Nanobody mutations against a Pseudomonas tremae ABC transporter permease

The target is an ABC transporter permease from Pseudomonas tremae, possibly a single domain of it: MLYLALIPAARGKGYGRNLLQGVQQAAEQIRCPVATVVWANNPHARQQYLALGFQVEEQDVAAARLIWYPGQTAAF

The starting nanobody, numbered sequentially rather than by an antibody scheme, is: EVQLVESGGGLVQAGGSLRLSCAASGSISRIYVMGWYRQAPGKQRVVVASILSDGITYYSNSVKGRFTISRDNAKNTVYLQMNSLKPEDTAVYYCWLDTENYKQYWGQGTQVTVSS

Predicted complex (target, then binder):
């Protein structure tokens, strides 16, 4: 199973907490990871994603690729 | 470099409590997010609780109401008070943080075992 991908949010705010938690809940039900990119100039969105359990998969000076795994996904 | 030192893990009976602590030492930038992950055998490491520098918190649904995260910004320390522990809380608990320079640091983990 690949990823549900969120389009990167613009600088300033990102998606709201309730929207992100709803996406995570939906992804839980279909056992699908959620992936997104956060721009380096958007620390608020980064903090929010990380607080919700997204993990940094890769990053450079411009952006970070983040992934969140549902709790039902078995470890490989 | 930066070191995260966890403490407070151990063996406890169901219904009991434990308090985890994690102190960040070394030359460290401003900490944006601190938190706790856990990994049960054969499972992925998942977030348990997190706290931003302004005090906003997040809890996974499985621990909400039972666990309380807090931080002491002056000491670069995060705490996890775990009450009403259940056998399904058995896992290795990892302290984790992210800094304003977008550097992530992880602790080595502390075992929490809840016997029925």
């Amino acid at each position: 199973m690949l990823y549900l991908a969120l389009i990167p949010a613009a600088r300033g705010k990102g998606y709201g907490r309730n929207l992100l938690q709803g996406v995570q809940q939906a992804a839980e039900q279909i056992r699908c990871p959620v992936a997104t990119v956060v721009w380096a100039n958007n620390p608020h969105a980064r903090q929010q994603y990380l607080a919700l359990g997204f993990q940094v998969e890769e990053q450079d000076v411009a952006a970070a690729r983040l992934i969140w795994y549902p709790g039902q996904t078995a470890a490989f | 470099e930066v070191q995260l030192v966890e403490s407070g893990g151990g063996l406890v009976q169901a219904g009991g409590s434990l308090r985890l602590s994690c102190a960040a030492s070394g030359s460290i930038s401003r900490i944006y997010v601190m938190g706790w992950y856990r990994q049960a055998p054969g499972k992925q490491r998942v977030v348990v609780a997190s706290i931003l520098s302004d005090g906003i918190t997040y809890y996974s649904n499985s621990v909400k109401g039972r666990f309380t995260i807090s931080r002491d910004n002056a000491k670069n320390t995060v705490y996890l008070q775990m009450n009403s522990l259940k056998p399904e809380d058995t896992a290795v608990y990892y302290c984790w943080l992210d800094t304003e320079n977008y550097k992530q640091y992880w602790g080595q983990g502390t075992q929490v075992t809840v016997s029925s």

Every structure and every verdict on binding here comes from computation, not from experiment.

Trial 1. We begin with L52Y, Y58R and Y102R in the nanobody. In CDR2, Leu52 rests against target Gln47, and Tyr58 against target Ala51 and Leu52. In CDR3, Tyr102 lies along target Ala40, Pro43 and Arg46, hydrogen bonding to the Ala40 backbone and, through its own backbone, to Gln59. Predicted affinity decreases sharply from our baseline, the starting design. No reliable binding mode emerges, so we cannot separate the three effects.

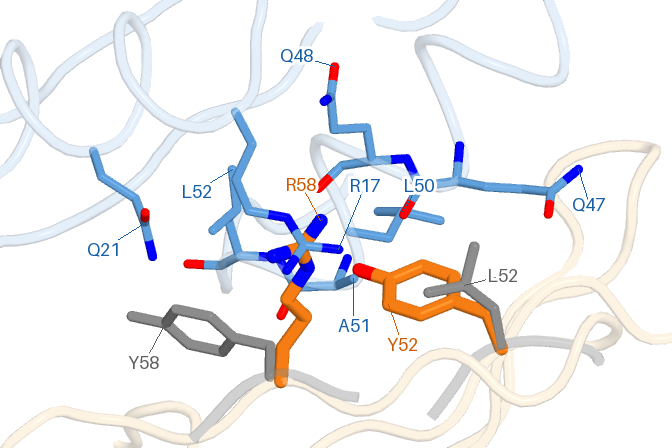
Y58R and L52Y laid onto the earlier pose near target Gln47, Ala51 and Leu52, with old side chains gray, new ones orange and target residues blue. Dashes in these pictures mark polar contacts in a single prediction; the text goes by what most predictions agree on, which may be fewer bonds.

Trial 2. L52F and Y58F put phenylalanine at the same CDR2 sites, which touch target Gln47, Ala51 and Leu52. The pair is predicted to be strongly deleterious, and its placement is uncertain. Position 58 loses only a hydroxyl, so either that group matters or a ring fits poorly at 52.

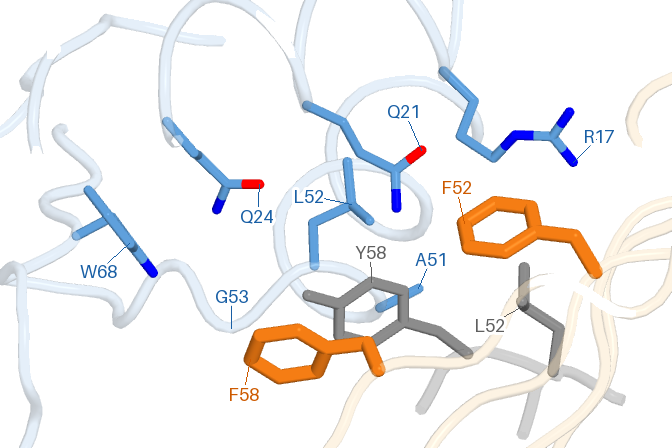
Y58F and L52F, with target Arg17, Ala51, Leu52 and Trp68.

Trial 3. Next come S50Y, I56E and Y102R. Nanobody Ser50 touches target Ala51 and hydrogen bonds to its backbone, Ile56 grazes target Arg17, and Tyr102 lies by target Arg46. The variant scores far below the baseline, without a dependable pose. Tyrosine may be too large for the serine's place, and the new arginine may repel Arg46.

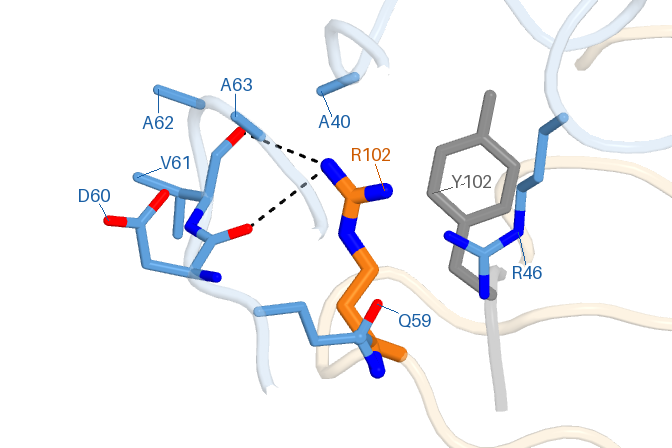
Y102R, with target Ala40, Arg46, Gln59 and Asp60.

Trial 4. S50P, Y58K and Y102T replace both of the nanobody's side chains on target Ala51, along with the ring beside target Ala40. We get a large predicted loss and no trustworthy complex. Proline cannot supply serine's hydrogen bond and may distort the CDR2 strand.

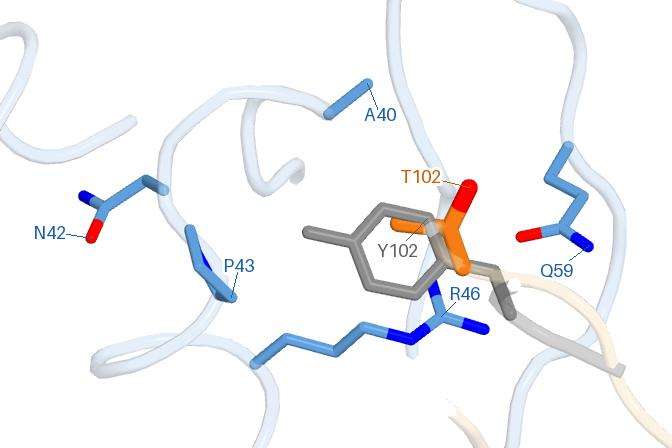
Y102T, with target Ala40, Pro43, Arg46 and Gln59.

Trial 5. S50G removes the hydroxyl facing target Ala51, W96F shrinks the CDR3 ring on target Leu50, and Y102I replaces the ring along target Arg46. Together they are predicted to destabilize the complex severely. The pose is unresolved, but all three trim contacting side chains, which plausibly leaves gaps.

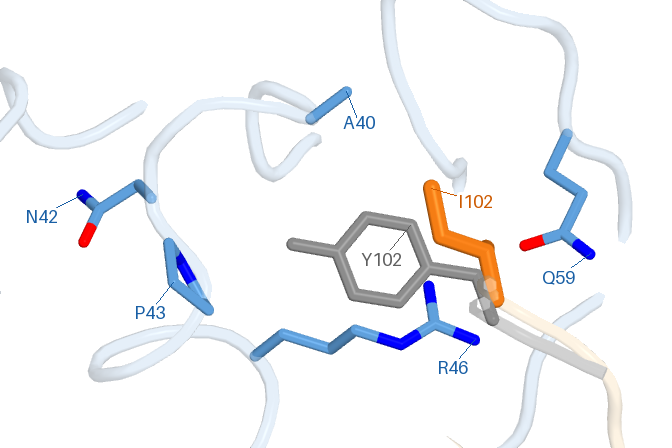
Y102I laid onto the earlier pose, with target Ala40, Pro43 and Arg46.

Trial 6. Now take S50R, L52E and D98S. Nanobody Ser50 and Leu52 meet target Ala51 and Gln47, while Asp98, in CDR3, forms a salt bridge with target Arg46 and touches Leu50. Predicted affinity decreases steeply, and no convincing arrangement appears. Giving up the ion pair could be costly, as could pressing new charges against the target helix.

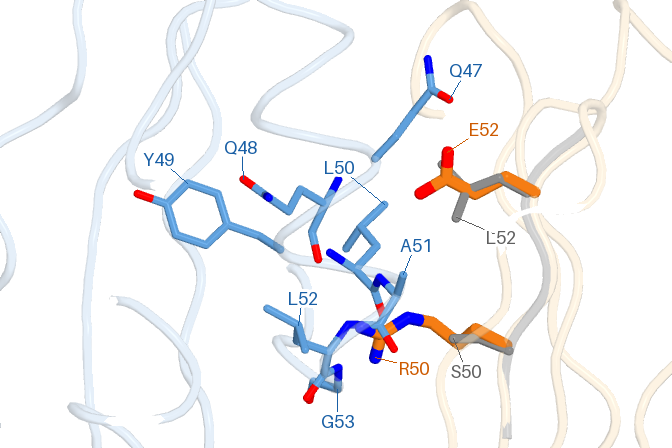
S50R and L52E laid onto the earlier pose, with target Gln47, Leu50 and Ala51.

Trial 7. Y32S and I56S introduce two serines. Nanobody Tyr32, in CDR1, leans on target Gln47, and Ile56 only brushes target Arg17. This variant scores above the baseline and replaces it. Ser32 still touches Gln47, while Ser56 has no lasting contact. Neither large side chain seems necessary, and smaller ones may let the loops settle, though we cannot credit either mutation alone.

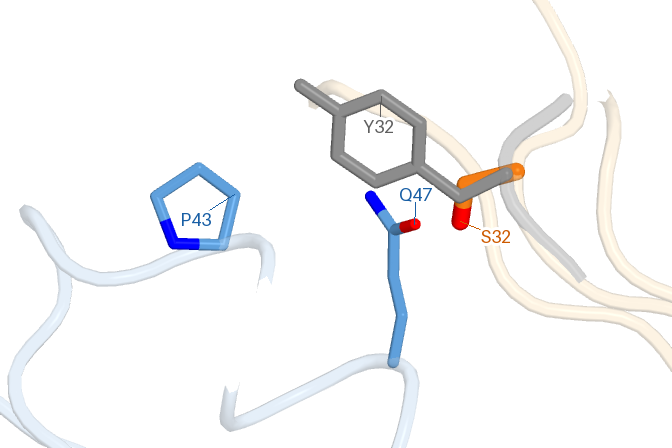
Y32S, with target Pro43 and Gln47.

Trial 8. We try T57E and D98Q. Nanobody Thr57 hydrogen bonds through its backbone to target Arg17, and Asp98 pairs with target Arg46. The result is a large predicted loss. Glu57 keeps the backbone bond, but Gln98 offers Arg46 only a neutral hydrogen bond. Nanobody Tyr102 also loses its hold on target Ala40 and Gln59, despite new contacts elsewhere. This suggests that the salt bridge helps position CDR3.

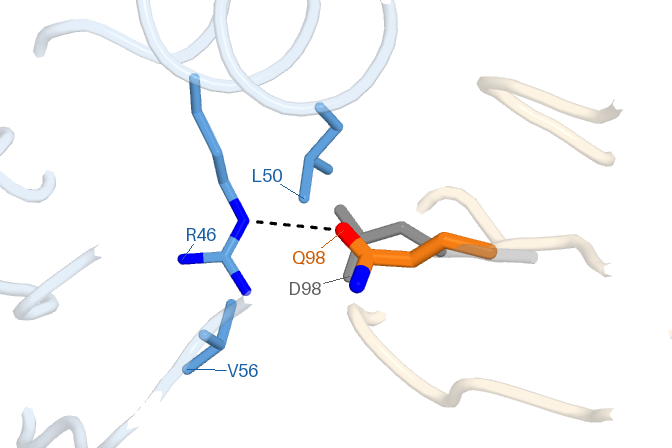
D98Q, with target Arg46, Leu50 and Val56.

Trial 9. T57P, Y58R and Y102D alter the nanobody's contacts with target Arg17, with Ala51 and Leu52, and with Ala40, Arg46 and Gln59, respectively. The set is predicted to be highly deleterious, with no credible pose. Proline may disturb the backbone at 57, and arginine at 58 would bring positive charge near target Arg17.

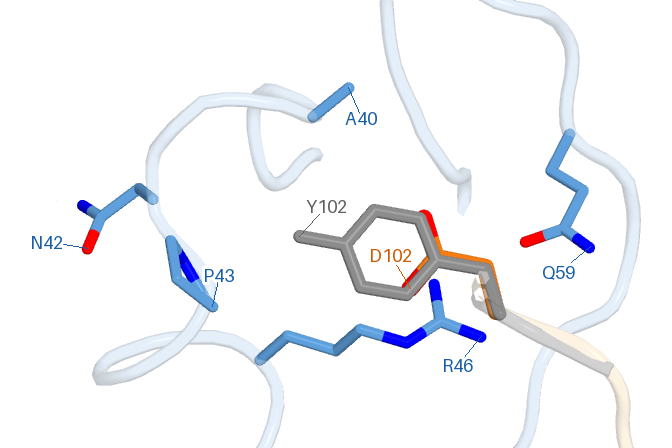
Y102D laid onto the earlier pose, with target Ala40, Arg46 and Gln59.

Trial 10. S50L and Y102P remove the nanobody hydroxyls that bond to the target backbone at Ala51 and Ala40. The design scores well below the baseline and cannot be placed with confidence. Leucine may crowd Ala51 while offering no hydrogen bond, but this trial alone cannot apportion the cost.

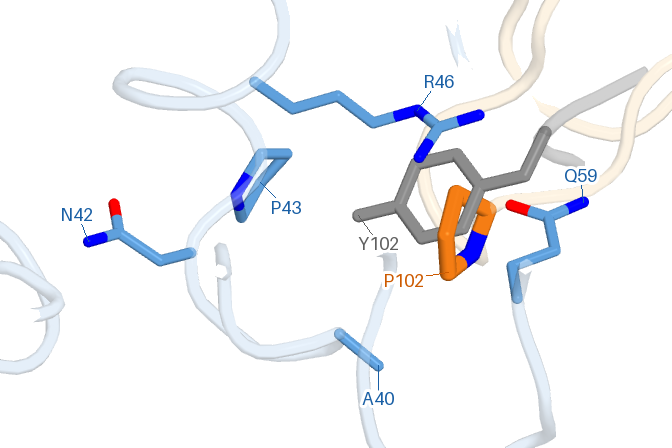
Y102P, with target Ala40, Pro43, Arg46 and Gln59.

Trial 11. S32Y restores the tyrosine beside target Gln47, Y58M replaces the ring on target Ala51 and Leu52, and Y102F deletes the hydroxyl bonded to target Ala40. Predicted affinity decreases greatly. Tyr32 reaches target Pro43 as well, Met58 adds Arg17, and Phe102 keeps its packing without the Ala40 bond. Meanwhile, the nanobody framework loses contacts with target Gln55 and Ala75. Extra local contacts apparently do not make up for a shifted overall fit.

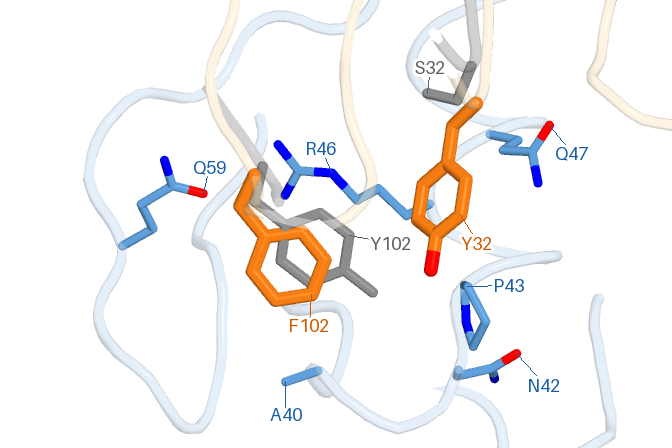
Y102F and S32Y, with target Ala40, Pro43, Arg46 and Gln47.

Trial 12. Consider L52G, T57V and Y102L. Nanobody Leu52 now only skims target Gln47 and Ala51, Thr57 bonds to target Arg17, and Tyr102 spans target Ala40, Arg46 and Gln59. These mutations are predicted to destabilize the complex substantially. Val57 keeps its backbone bond, and Leu102 loses the Ala40 hydrogen bond but still packs. Gly52 hardly reaches the target, and nanobody Tyr58 slips off target Ala51, so glycine may loosen CDR2.

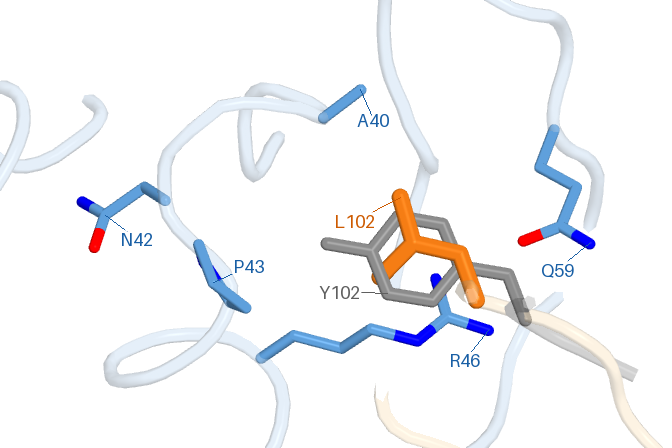
Y102L, with target Ala40, Arg46 and Gln59.

Trial 13. Y58D puts a charge where the ring covers target Ala51 and Leu52, and D98L removes the charge facing target Arg46. A heavy predicted loss follows, leaving the pose in doubt. Both changes look mismatched: a carboxylate against a nonpolar patch, and a hydrocarbon against an arginine.

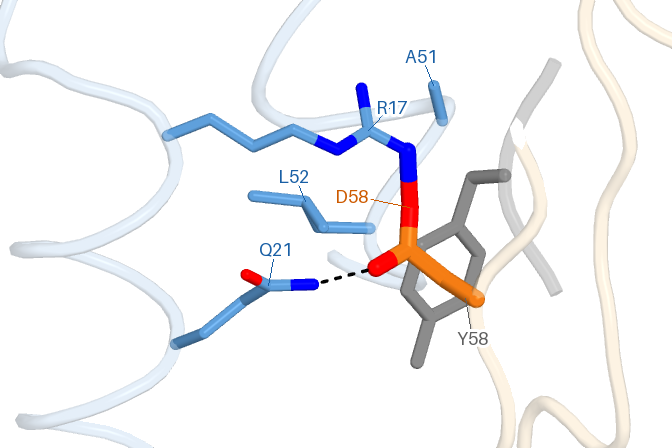
Y58D, with target Arg17, Gln21, Ala51 and Leu52.

Trial 14. With V33Y, S50M and Y58I, we change CDR1's Val33, which touches target Gln47, and both CDR2 residues on target Ala51. The variant scores below the baseline. It also docks differently: Tyr33 meets target Tyr15 and Leu19, Met50 meets Leu19, Gly22 and Val23, and Ile58 grazes Val23 and Ala26. The reshaped surface may no longer suit the original site.

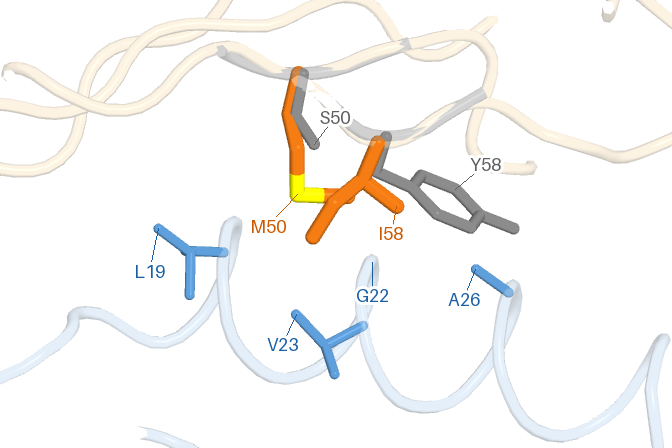
S50M and Y58I, with the old binder laid onto the new pose, near target Leu19, Gly22, Val23 and Ala26.

Trial 15. T57Y, D98W and Y102Q change the residue bonded to target Arg17 and two that flank target Arg46. They are predicted to be markedly deleterious. Tyr57 retains the backbone bond, Trp98 lies on target Leu50 and Val56, and Gln102 hydrogen bonds to Arg46. The salt bridge is gone, as are position 102's links to Ala40 and Gln59, and added nonpolar contact seems a poor substitute.

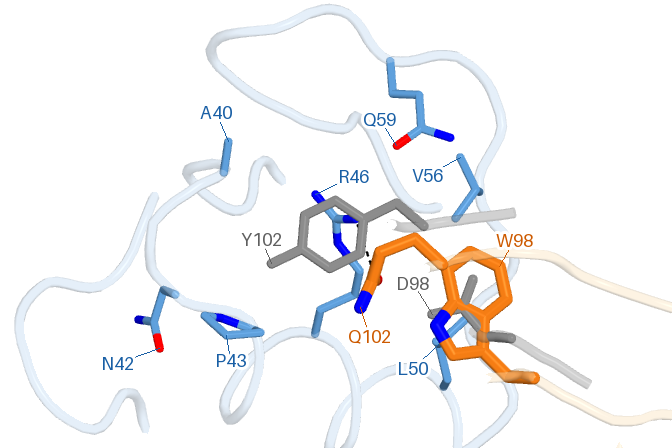
Y102Q and D98W, with target Arg46, Leu50 and Val56.

Trial 16. S32R lengthens the side chain at target Gln47, and Y58S shortens the one on target Ala51 and Leu52. Predicted affinity decreases. Arg32 makes only glancing contact with target Pro43 and Gln47. Ser58 hydrogen bonds to target Arg17 but leaves the nonpolar patch, probably an unfavorable trade.

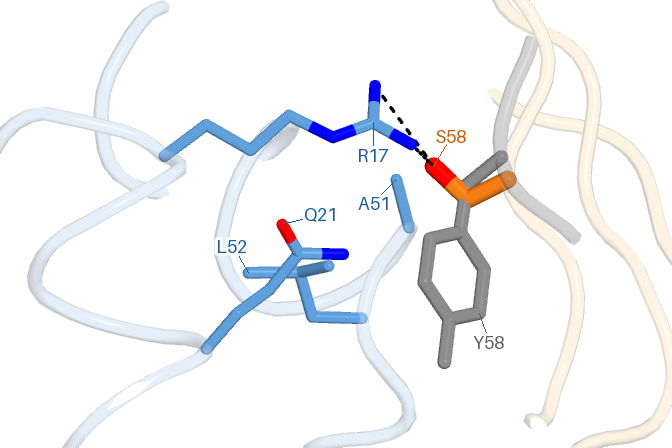
Y58S, with target Arg17, Ala51 and Leu52.

Trial 17. V33I adds a carbon beside target Gln47, and Y102P replaces the tyrosine touching target Ala40, Arg46 and Gln59. The pair is predicted to be neutral, so the baseline stays. Ile33 gains target Leu50, while Pro102 lets go of Ala40 but keeps the Arg46 contact and the backbone bond to Gln59. Tyrosine is thus dispensable here, unless isoleucine is masking a cost. That points toward S50L as the likelier problem in trial 10.

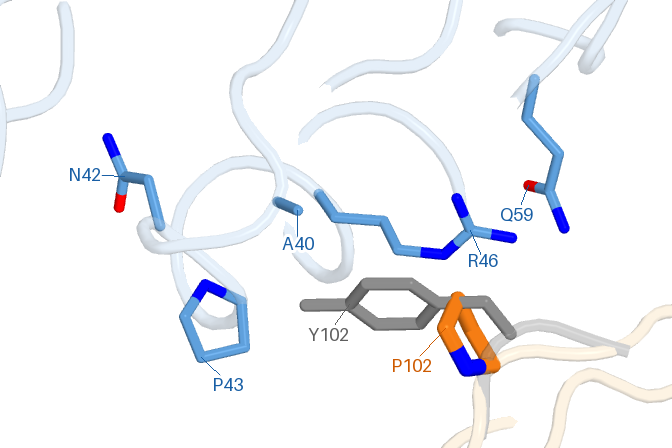
Y102P, with target Ala40, Pro43, Arg46 and Gln59.

Trial 18. S50K and Y58H revisit the serine bonded to target Ala51 and the tyrosine over target Ala51 and Leu52. They bring a large predicted loss and no well-defined complex. Lysine is probably too long and charged for this spot, and histidine offers a smaller, more polar cover.

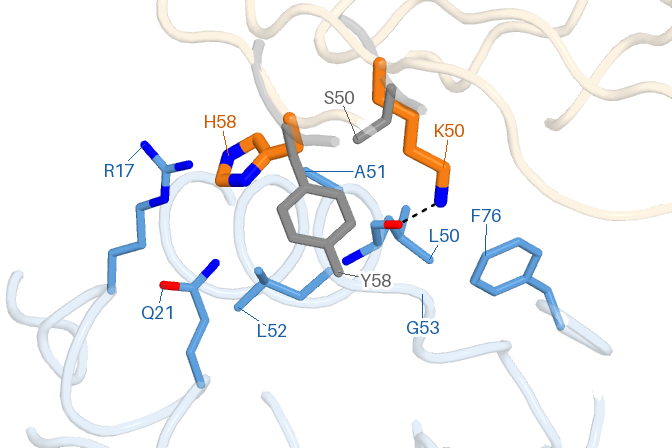
Y58H and S50K, with target Arg17, Leu50, Ala51 and Leu52.

Trial 19. M34E, in CDR1, joins T99D and K103R, in CDR3. None of the original residues has a persistent target contact. The combination is predicted to be beneficial and becomes the baseline. The new side chains make no lasting contact either, but nanobody Ser32 now hydrogen bonds to target Gln47 through both side chain and backbone, and Val33 reaches target Leu50. The effect is presumably indirect, perhaps through loop shape, and the contacts do not reveal which mutation is responsible.

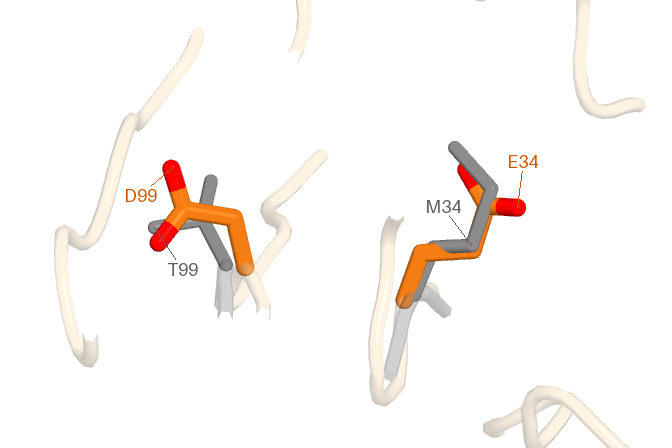
M34E and T99D, with no target residue close enough to be drawn.

The best design carries Y32S and I56S from trial 7 together with M34E, T99D and K103R from trial 19. It has a confidently modelled interface and scores far above the start: EVQLVESGGGLVQAGGSLRLSCAASGSISRISVEGWYRQAPGKQRVVVASILSDGSTYYSNSVKGRFTISRDNAKNTVYLQMNSLKPEDTAVYYCWLDDENYRQYWGQGTQVTVSS

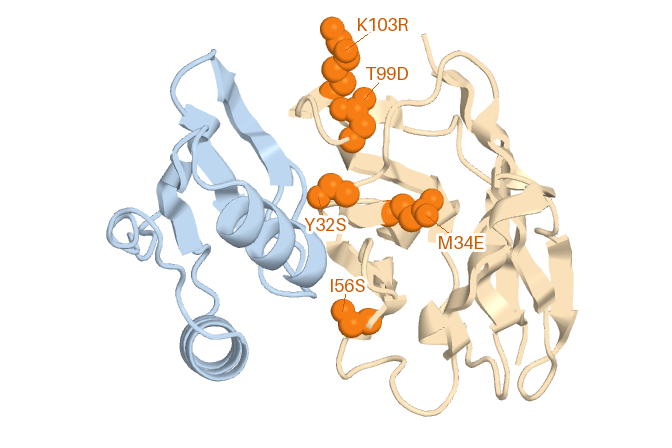
The whole final complex, with the target pale blue, the binder pale orange and side chains that differ from the start as orange spheres.

So what does this target want? The predictions center on its helix from Arg46 to Leu52. They favor a small hydrogen-bonding serine at nanobody position 50 for the Ala51 backbone, tyrosine at 58 over target Ala51 and Leu52, and aspartate at 98 for Arg46. Every variant changing one of these scores lower, although always alongside other mutations. Nanobody Trp96 and a modest aliphatic residue at 33 cover target Leu50, while Ser32, Leu52 and Ser53 surround target Gln47.

At the edges, nanobody Thr57 bonds through its backbone to target Arg17, and Tyr102 spans target Ala40, Arg46 and Gln59, though proline is tolerated there alongside Ile33. The framework contributes too, with Tyr37 and Arg45 at target Gln55, and Gly42 and Gln44 on the target's C-terminal tail.

The predictions argue against bulk or charge at 50, losing the ring at 58, and neutralizing 98. They favor keeping that core intact and exploring its margins, where the gains come with smaller side chains and with changes just outside the contact surface.